User: The target is the mitochondrial import inner membrane translocase subunit from Caulochytrium protostelioides.

Target sequence: MAISKTEVIDQVKREMALANFQRINSKCFKLCVTRPGTTFTSAEKECVNQCTDRFQDAWNLISQTYMARLKRDGGAH

Starting minibinder: VPSPADEELDRLIRANLKAIFANPKGPPSGKVESPEELAARLAPESPEQFAAAFERRMNALDEVFDEATR

The two are predicted to dock like this:
């Protein structure tokens, strides 16, 4: 069976979500943990959580904007 | 090559990203336009245009974050 347009878009979104996850780990860790140490403080753990939540907010903004438009257009040809 | 309408949406998205990352270490501050409001501004897109525009705006996310946290 051929893959539908919806399935292709979903696959691209999943691949981009994985790349975004790697991006979150790299950037948030670098932002919140300025000095490598033996353990993370509670403040560092909260910083990472907040930074991760902000990236999720940005990801949702961009992806949901495009998804809302696609639903409106209904994939018409 | 982006259209004039696409460039305006890019500016609006970047402004919203800056609001999100105004406090990257803590809770969000400020207001952000809803996805429905931004979606009303989008032109119809083909799957290829969707993927290219999406990737371009994800790269803008990286740029805004790096600028806000320098």
């Amino acid at each position: 069976m051929a893959i539908s347009k919806t399935e292709v878009i979903d696959q691209v979104k999943r691949e981009m979500a994985l790349a975004n996850f790697q991006r979150i780990n790299s950037k948030c860790f670098k932002l919140c943990v300025t000095r490598p140490g033996t353990t993370f403080t509670s403040a560092e753990k909260e910083c990472v959580n907040q930074c991760t939540d902000r990236f999720q907010d940005a990801w949702n903004l961009i992806s949901q904007t495009y998804m809302a438009r696609l639903k409106r257009d209904g994939g018409a040809h | 090559v982006p259209s004039p309408a696409d460039e305006e949406l890019d500016r609006l998205i970047r402004a919203n990203l800056k609001a999100i990352f105004a406090n990257p270490k803590g809770p969000p501050s400020g207001k952000v336009e809803s996805p429905e409001e931004l979606a009303a501004r989008l032109a119809p897109e083909s799957p290829e245009q969707f993927a290219a525009a999406f990737e371009r705006r994800m790269n803008a996310l990286d740029e805004v974050f790096d600028e806000a946290t320098r």

All structures and outcomes here are computational predictions, not laboratory measurements.

What does Arg57→Met + Asp66→Glu do to the binder?

Model: Predicted binding is essentially unchanged. In the third helix, Met57 still lies against target Ile62 and Tyr66 but lacks arginine's hydrogen bond to the tyrosine, which suggests that bond is dispensable. Glu66 preserves the salt bridge to target Lys27. The starting design remains the incumbent.

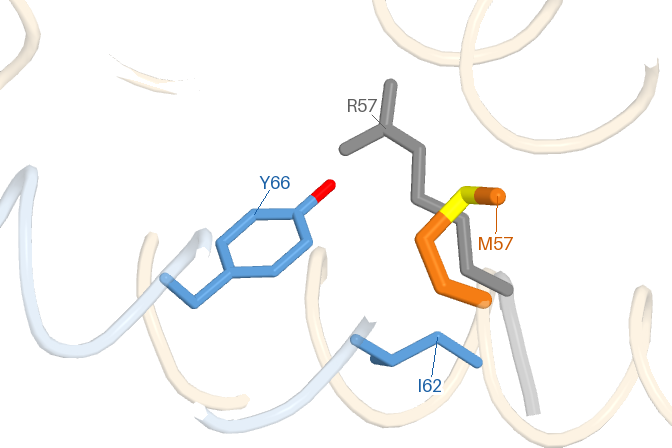
Arg57→Met beside target Ile62 and Tyr66, with the old side chain gray, the new one orange and target residues blue. Dashes in these pictures mark polar contacts in a single prediction; a bond that most other predictions lack is treated as absent in the text.

User: What about Leu17→Val + Leu38→Tyr?

Model: This mutant is a poorer predicted binder. From the first and second helices, both leucines touch target Leu61, with Leu17 also reaching target Ala58 and Leu38 target Thr65. Valine may fall short or tyrosine may crowd the patch, but no reliable pose emerges to show which.

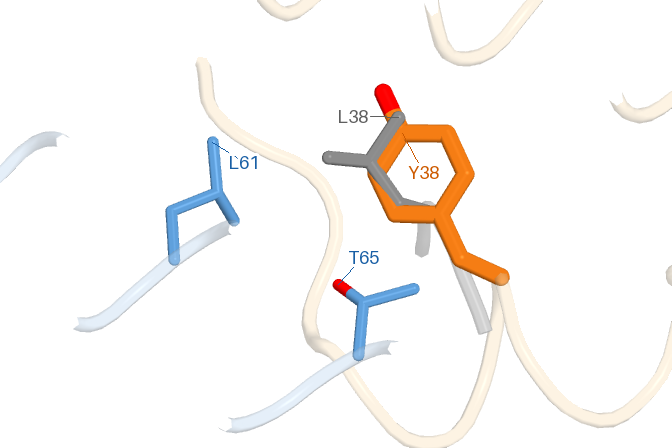
Leu38→Tyr with target Leu61 and Thr65.

User: And Phe50→Trp + Ala53→Ile + Phe65→Leu?

Model: It ranks worse, and its placement is uncertain. In the incumbent's third helix, Phe50 meets target Tyr66 and Leu70, Ala53 grazes target Tyr66, and Phe65 nestles among target Lys27, Leu31, Cys51 and Phe55. Shrinking that well-surrounded ring could be costly, as could the added bulk at the other two sites.

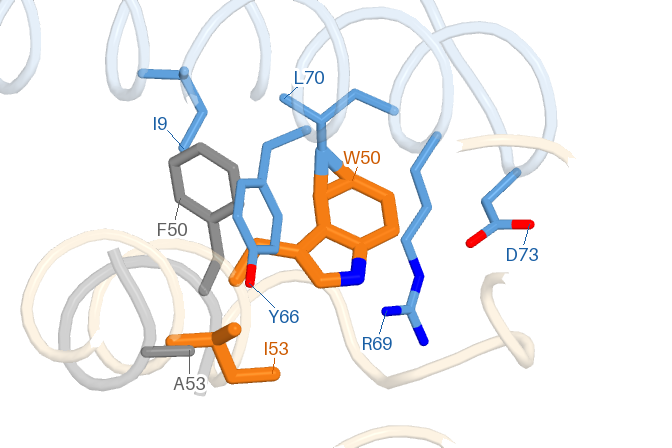
Phe50→Trp + Ala53→Ile near target Tyr66, Arg69 and Leu70.

User: How does Ile13→Val + Pro27→Tyr fare?

Model: The modelled interface holds level. Valine, like isoleucine, only brushes the target near its Ile62. Loop residue Pro27 skims target Gln50 and Arg54, while tyrosine finds no lasting partner. Both positions seem peripheral.

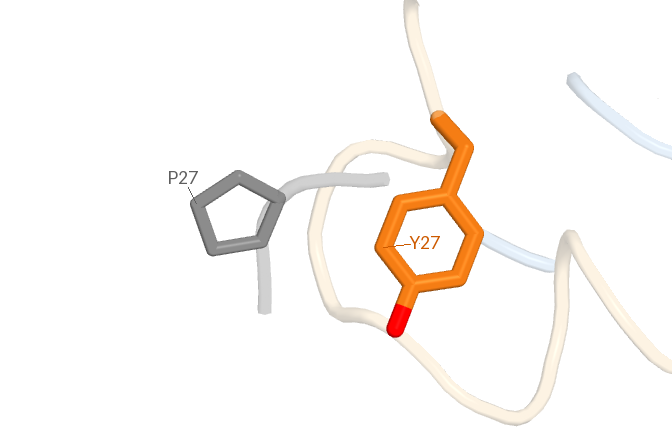
Pro27→Tyr, with the old binder laid onto the new pose and no target residue close enough to draw.

User: What happens with Ile20→Leu + Glu33→Val?

Model: There is no clear predicted gain or loss. Leu20 keeps isoleucine's contacts with target Asp57 and Ala58 but lets go of target Arg54, so a similarly sized hydrophobe appears acceptable. Loop position 33 hardly reaches target Leu61 with either side chain.

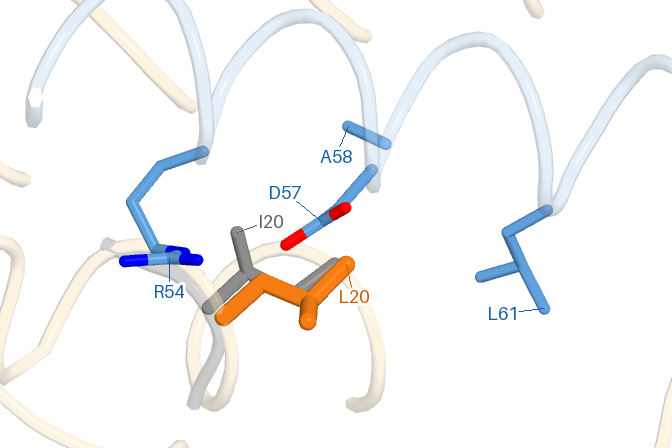
Ile20→Leu among target Arg54, Asp57, Ala58 and Leu61.

User: And Glu45→Arg + Phe50→His?

Model: It ranks about level with the incumbent. Loop residue Glu45 has no steady partner, whereas Arg45 forms a backbone hydrogen bond with target Asp73 but brings positive charge near target Arg69. His50 retains target Tyr66, trades target Leu70 for Arg69, and hydrogen-bonds to target Asp73. The new bonds may merely offset the repulsion and lost packing.

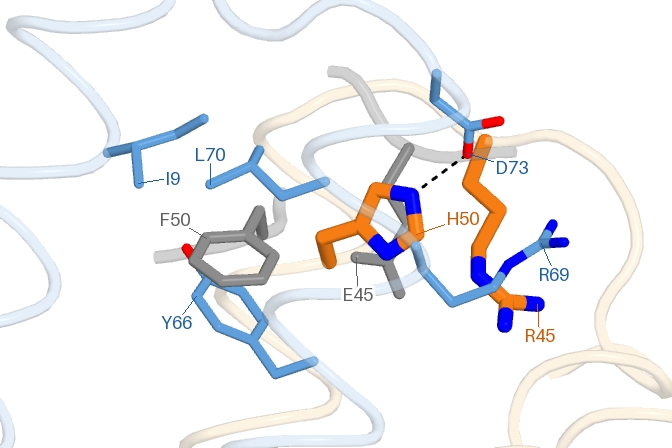
Glu45→Arg + Phe50→His near target Tyr66, Arg69, Leu70 and Asp73.

User: What does Leu38→Glu + Asp62→Ala do?

Model: It is predicted to diminish binding. Glutamate puts a charge where leucine covers target Leu61 and Thr65. In the third helix, alanine gives up aspartate's salt bridge to target Arg23 and its contact with target Lys27. Either could hurt, and the model offers no dependable pose.

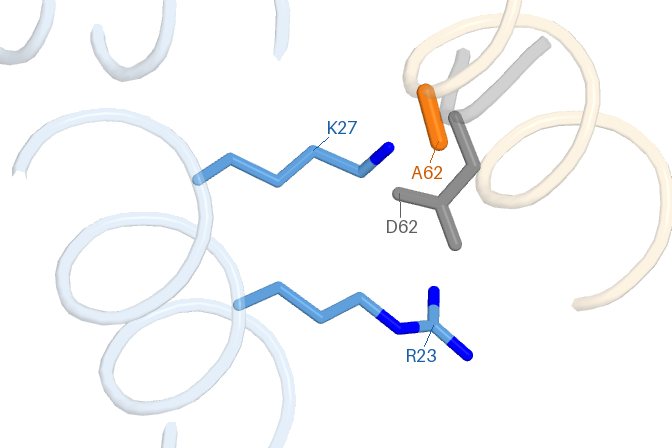
Asp62→Ala opposite target Arg23 and Lys27.

User: What about Leu42→Phe + Asp62→Gln?

Model: This is a better predicted binder and becomes the incumbent. Loop residue Leu42 touches target Thr65 and Arg69, while the broader phenylalanine spans target Tyr66 and Arg69. Gln62 replaces the salt bridge with hydrogen bonds to target Asn20 and Arg23, so a negative charge seems unnecessary there. The two contributions cannot be separated.

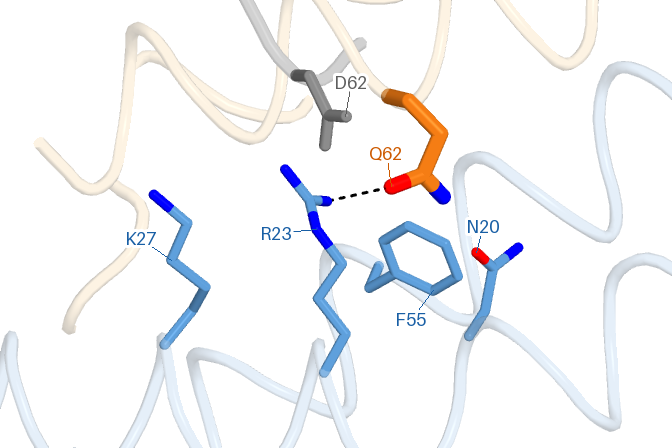
Asp62→Gln with target Asn20, Arg23 and Lys27.

User: How does Ala40→Asp + Phe50→Arg compare?

Model: Predicted binding stays much the same, so neither is kept. In the second helix, Asp40 turns a glancing contact with target Arg72 into a salt bridge. Arg50 forms another with target Asp73 and keeps target Tyr66, Arg69 and Leu70, but loses phenylalanine's contacts with target Lys5 and Ile9. Binder Ile20, Pro35 and Leu38 also slip off target Leu61, perhaps cancelling any benefit.

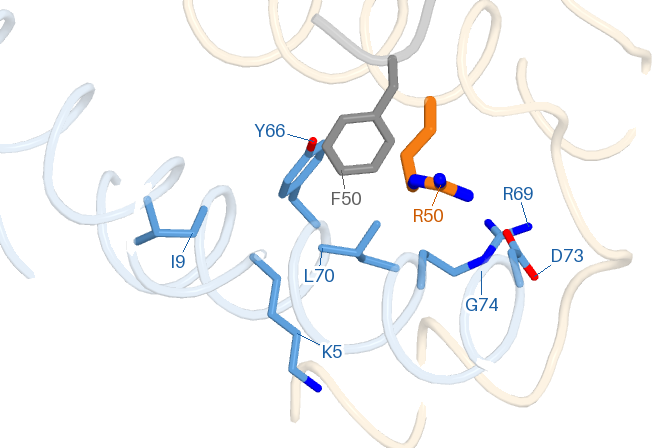
Phe50→Arg near target Tyr66, Arg69, Leu70 and Asp73.

User: And Pro24→Ile + Phe50→Arg + Arg57→Phe?

Model: The modelled interface improves, and all three carry forward. In the loop after the first helix, Ile24 keeps proline's contact with target Leu31 and the backbone hydrogen bond with target Cys51, and adds packing against that cysteine. Arg50 again pairs with target Asp73. Phe57 holds target Ile62 but releases target Tyr66. Since the previous mutant with Arg50 showed no gain, the hydrophobic substitutions may matter more, though neither is tested alone.

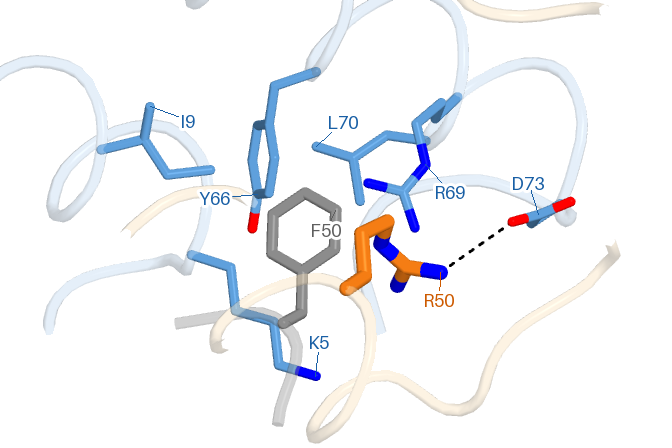
Phe50→Arg with target Lys5, Ile9, Tyr66, Arg69, Leu70 and Asp73.

User: What comes of Val1→Gly + Leu9→Ala?

Model: A large predicted gain makes this the incumbent. Neither the first residue nor position 9 in the first helix contacts the target steadily, before or after. Binder Pro35 regains a contact with target Thr65, but the contacts do not explain so large a change.

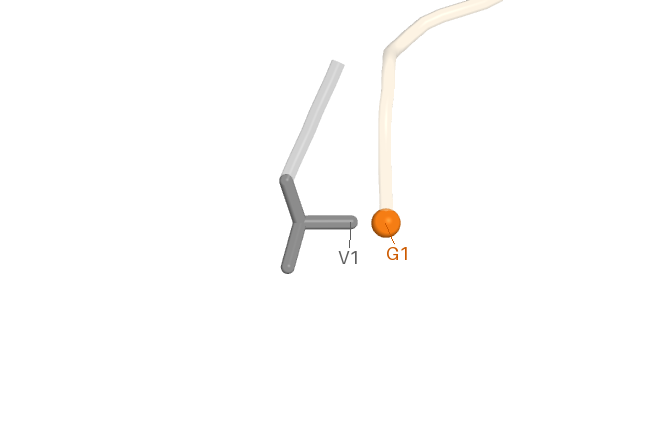
Val1→Gly, with no target residue close enough to draw.

User: What about Ile20→Trp + Lys25→Tyr + Pro28→Ala?

Model: The modelled interface deteriorates sharply, leaving no trustworthy pose. Ile20 fits among target Arg54, Asp57, Ala58 and Leu61, where tryptophan may be too large. In the following loop, Lys25 lies along target Leu31 and Cys47, and Pro28 against target Arg54. Replacing them could also disturb the loop's shape and fit.

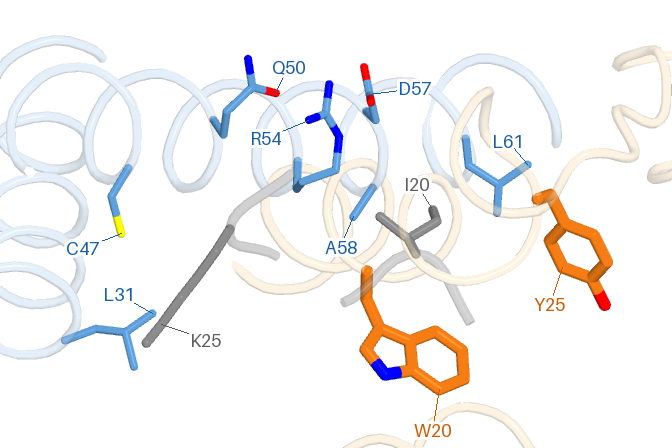
Ile20→Trp + Lys25→Tyr laid onto the earlier design's pose, near target Leu31, Cys47, Arg54, Ala58 and Leu61.

User: And Glu37→Lys + Val64→Ala?

Model: The ranking hardly moves. These positions in the second and third helices have no persistent target contact in either design, which may be why a charge reversal and a smaller side chain are tolerated.

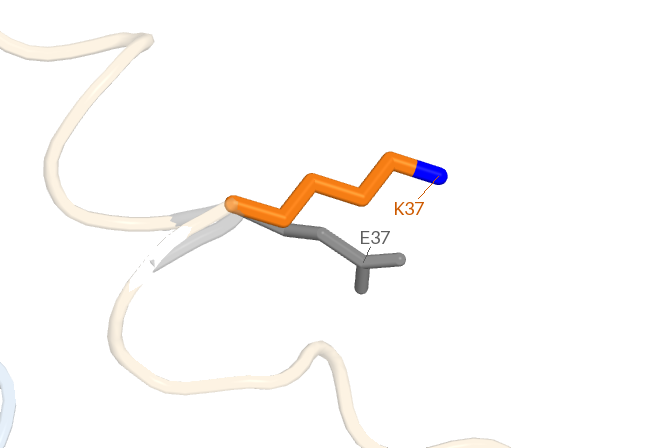
Glu37→Lys, with no target residue near enough to show.

User: How does Leu38→Ile + Glu45→Phe do?

Model: It is a much poorer predicted binder, and it docks differently. In the incumbent, Leu38 touches target Leu61 and Glu45 now forms a salt bridge with target Arg69. In the mutant, Ile38 meets target Met16 and Trp59, and Phe45 meets target Met67 and Leu70. Losing the salt bridge or putting a β-branched residue in the helix might disfavor the original arrangement.

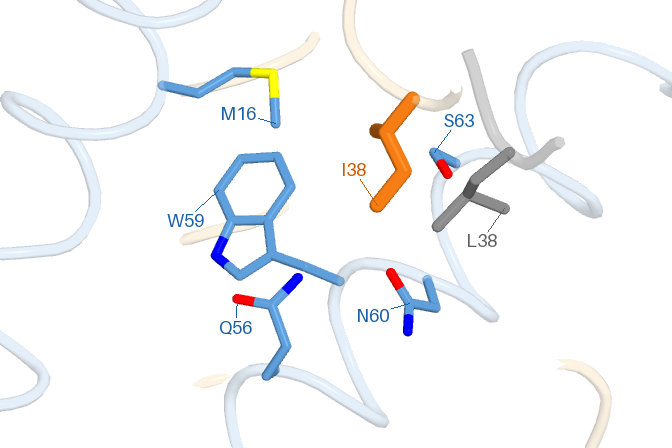
Leu38→Ile, with the old binder laid onto the new pose, near target Met16 and Trp59.

User: What does Ala40→Asp + Glu45→Ser do?

Model: It is predicted to boost binding and becomes the incumbent. Ser45 exchanges the salt bridge with target Arg69 for side-chain and backbone hydrogen bonds with target Asp73, while binder Arg50 loses its salt bridge to that aspartate. Asp40, like alanine, only skims target Arg72 here. A small, neutral hydroxyl plausibly suits the acidic neighbor, though serine's effect is not isolated.

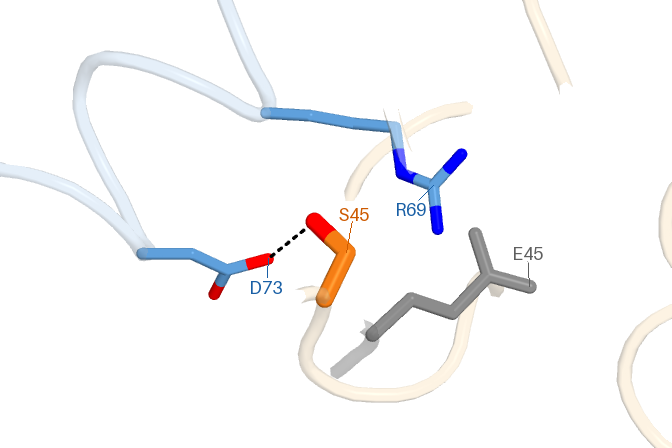
Glu45→Ser beside target Arg69 and Asp73.

User: And Ile20→Ala + Pro35→Glu?

Model: The predicted loss is large, and the binder's position becomes unclear. Alanine probably leaves a gap where Ile20 covers the patch around target Ala58. Glutamate brings charge to where Pro35, early in the second helix, rests on target Leu61, Gln64 and Thr65. Both may strip cover from that target leucine.

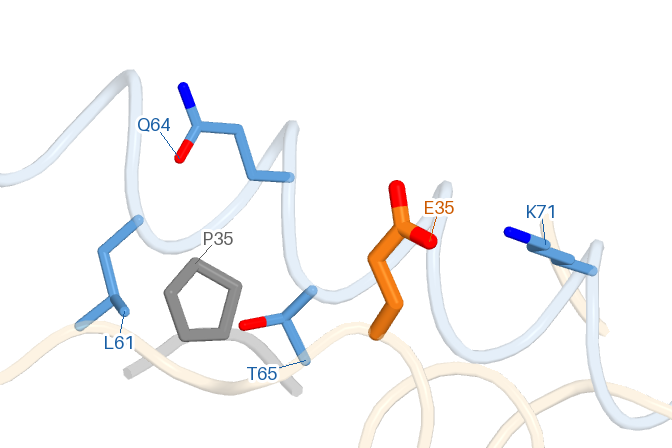
Pro35→Glu laid onto the earlier design's pose, beside target Leu61, Gln64 and Thr65.

User: What about Ser45→Leu + Thr69→Ala?

Model: It ranks far worse and yields no convincing pose. Leucine cannot make serine's side-chain hydrogen bond to target Asp73, and alanine shortens the third-helix residue that touches target Lys27. Together with the Phe45 mutant, this suggests that large hydrophobes suit position 45 poorly, although both came with another substitution.

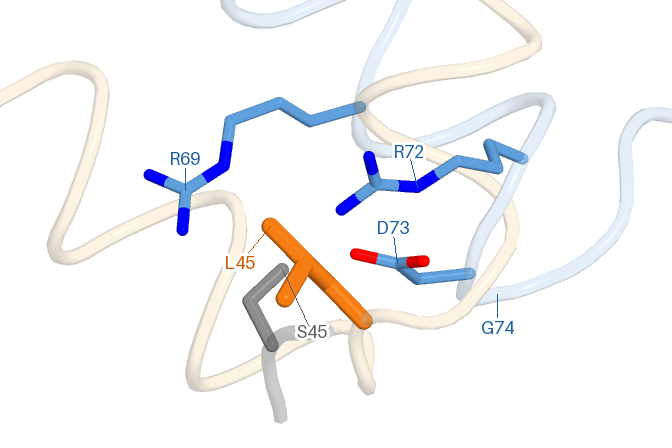
Ser45→Leu laid onto the earlier design's pose, near target Arg69, Arg72 and Asp73.

User: And Phe42→Leu + Met58→Phe?

Model: Predicted binding is about the same, and the incumbent stays. Leu42 keeps target Arg69 but loses phenylalanine's contact with target Thr65 and the backbone hydrogen bond to target Arg72. In the third helix, Phe58 touches target Trp59 without reaching target Ile62 as methionine does. Both sites appear to accept more than one hydrophobe.

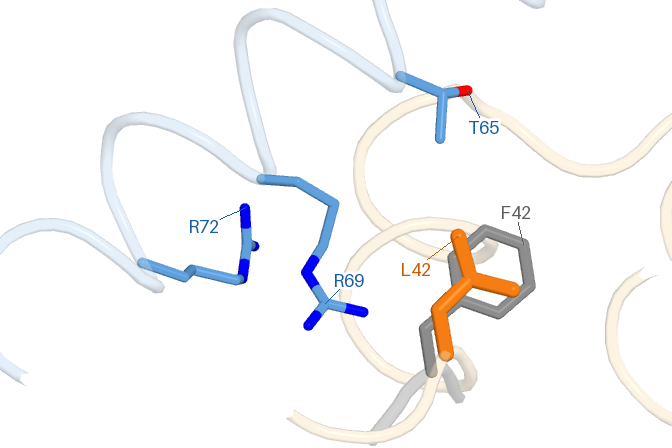
Phe42→Leu with target Thr65, Arg69 and Arg72.

User: Which design is best overall?

Model: The best carries Val1→Gly + Leu9→Ala + Pro24→Ile + Ala40→Asp + Leu42→Phe + Glu45→Ser + Phe50→Arg + Arg57→Phe + Asp62→Gln. It ranks far better than the start, and its interface is predicted with confidence.

Final sequence: GPSPADEEADRLIRANLKAIFANIKGPPSGKVESPEELADRFAPSSPEQRAAAFERFMNALQEVFDEATR

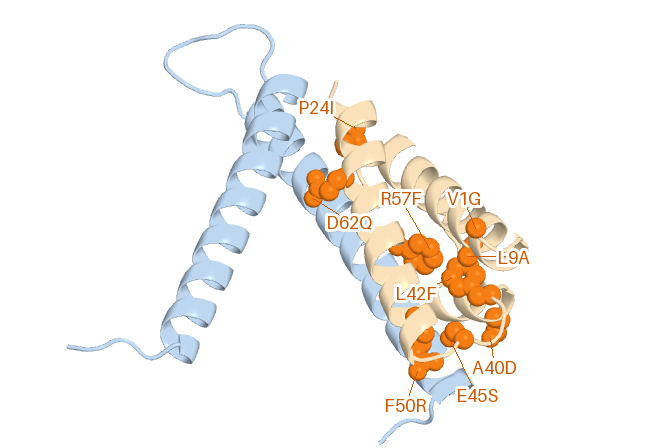
The final complex, with the target pale blue, the binder pale orange and side chains that differ from the start as orange spheres.

User: What does this target want from a binder?

Model: The predictions favor broad hydrophobic coverage with polar partners at the edges. Binder Leu17, Ile20, Phe21, Pro35 and Leu38 cover the target stretch from Arg54 to Thr65. From the third helix, Phe54, Phe57, Met58 and Leu61 converge on target Ile62, while Phe65 sits among target Ile24, Lys27, Cys28, Cys51 and Phe55. The binder's own Ile24 adds packing and a backbone bond at target Cys51. Position 20 seems to need a medium-sized aliphatic side chain, and position 38 fares best as leucine, while 42 and 58 allow some choice of hydrophobe.

At one edge, the predictions favor binder Gln62 hydrogen-bonding to target Asn20 and Arg23, with an acid at position 66 facing target Lys27. At the other, they favor binder Ser45 beside target Asp73, Arg50 lying along target Tyr66, Arg69 and Leu70, and loop backbone bonds to target Arg69 and Arg72.

They disfavor mutants that greatly enlarge or shrink position 20, shrink Leu17 or Phe65, put a charge at 35 or 38, or place a large hydrophobe at 45, though each warning rests on combined substitutions. Extra salt bridges do not reliably bring a predicted gain, whereas trimming hydrophobic residues away from the interface can.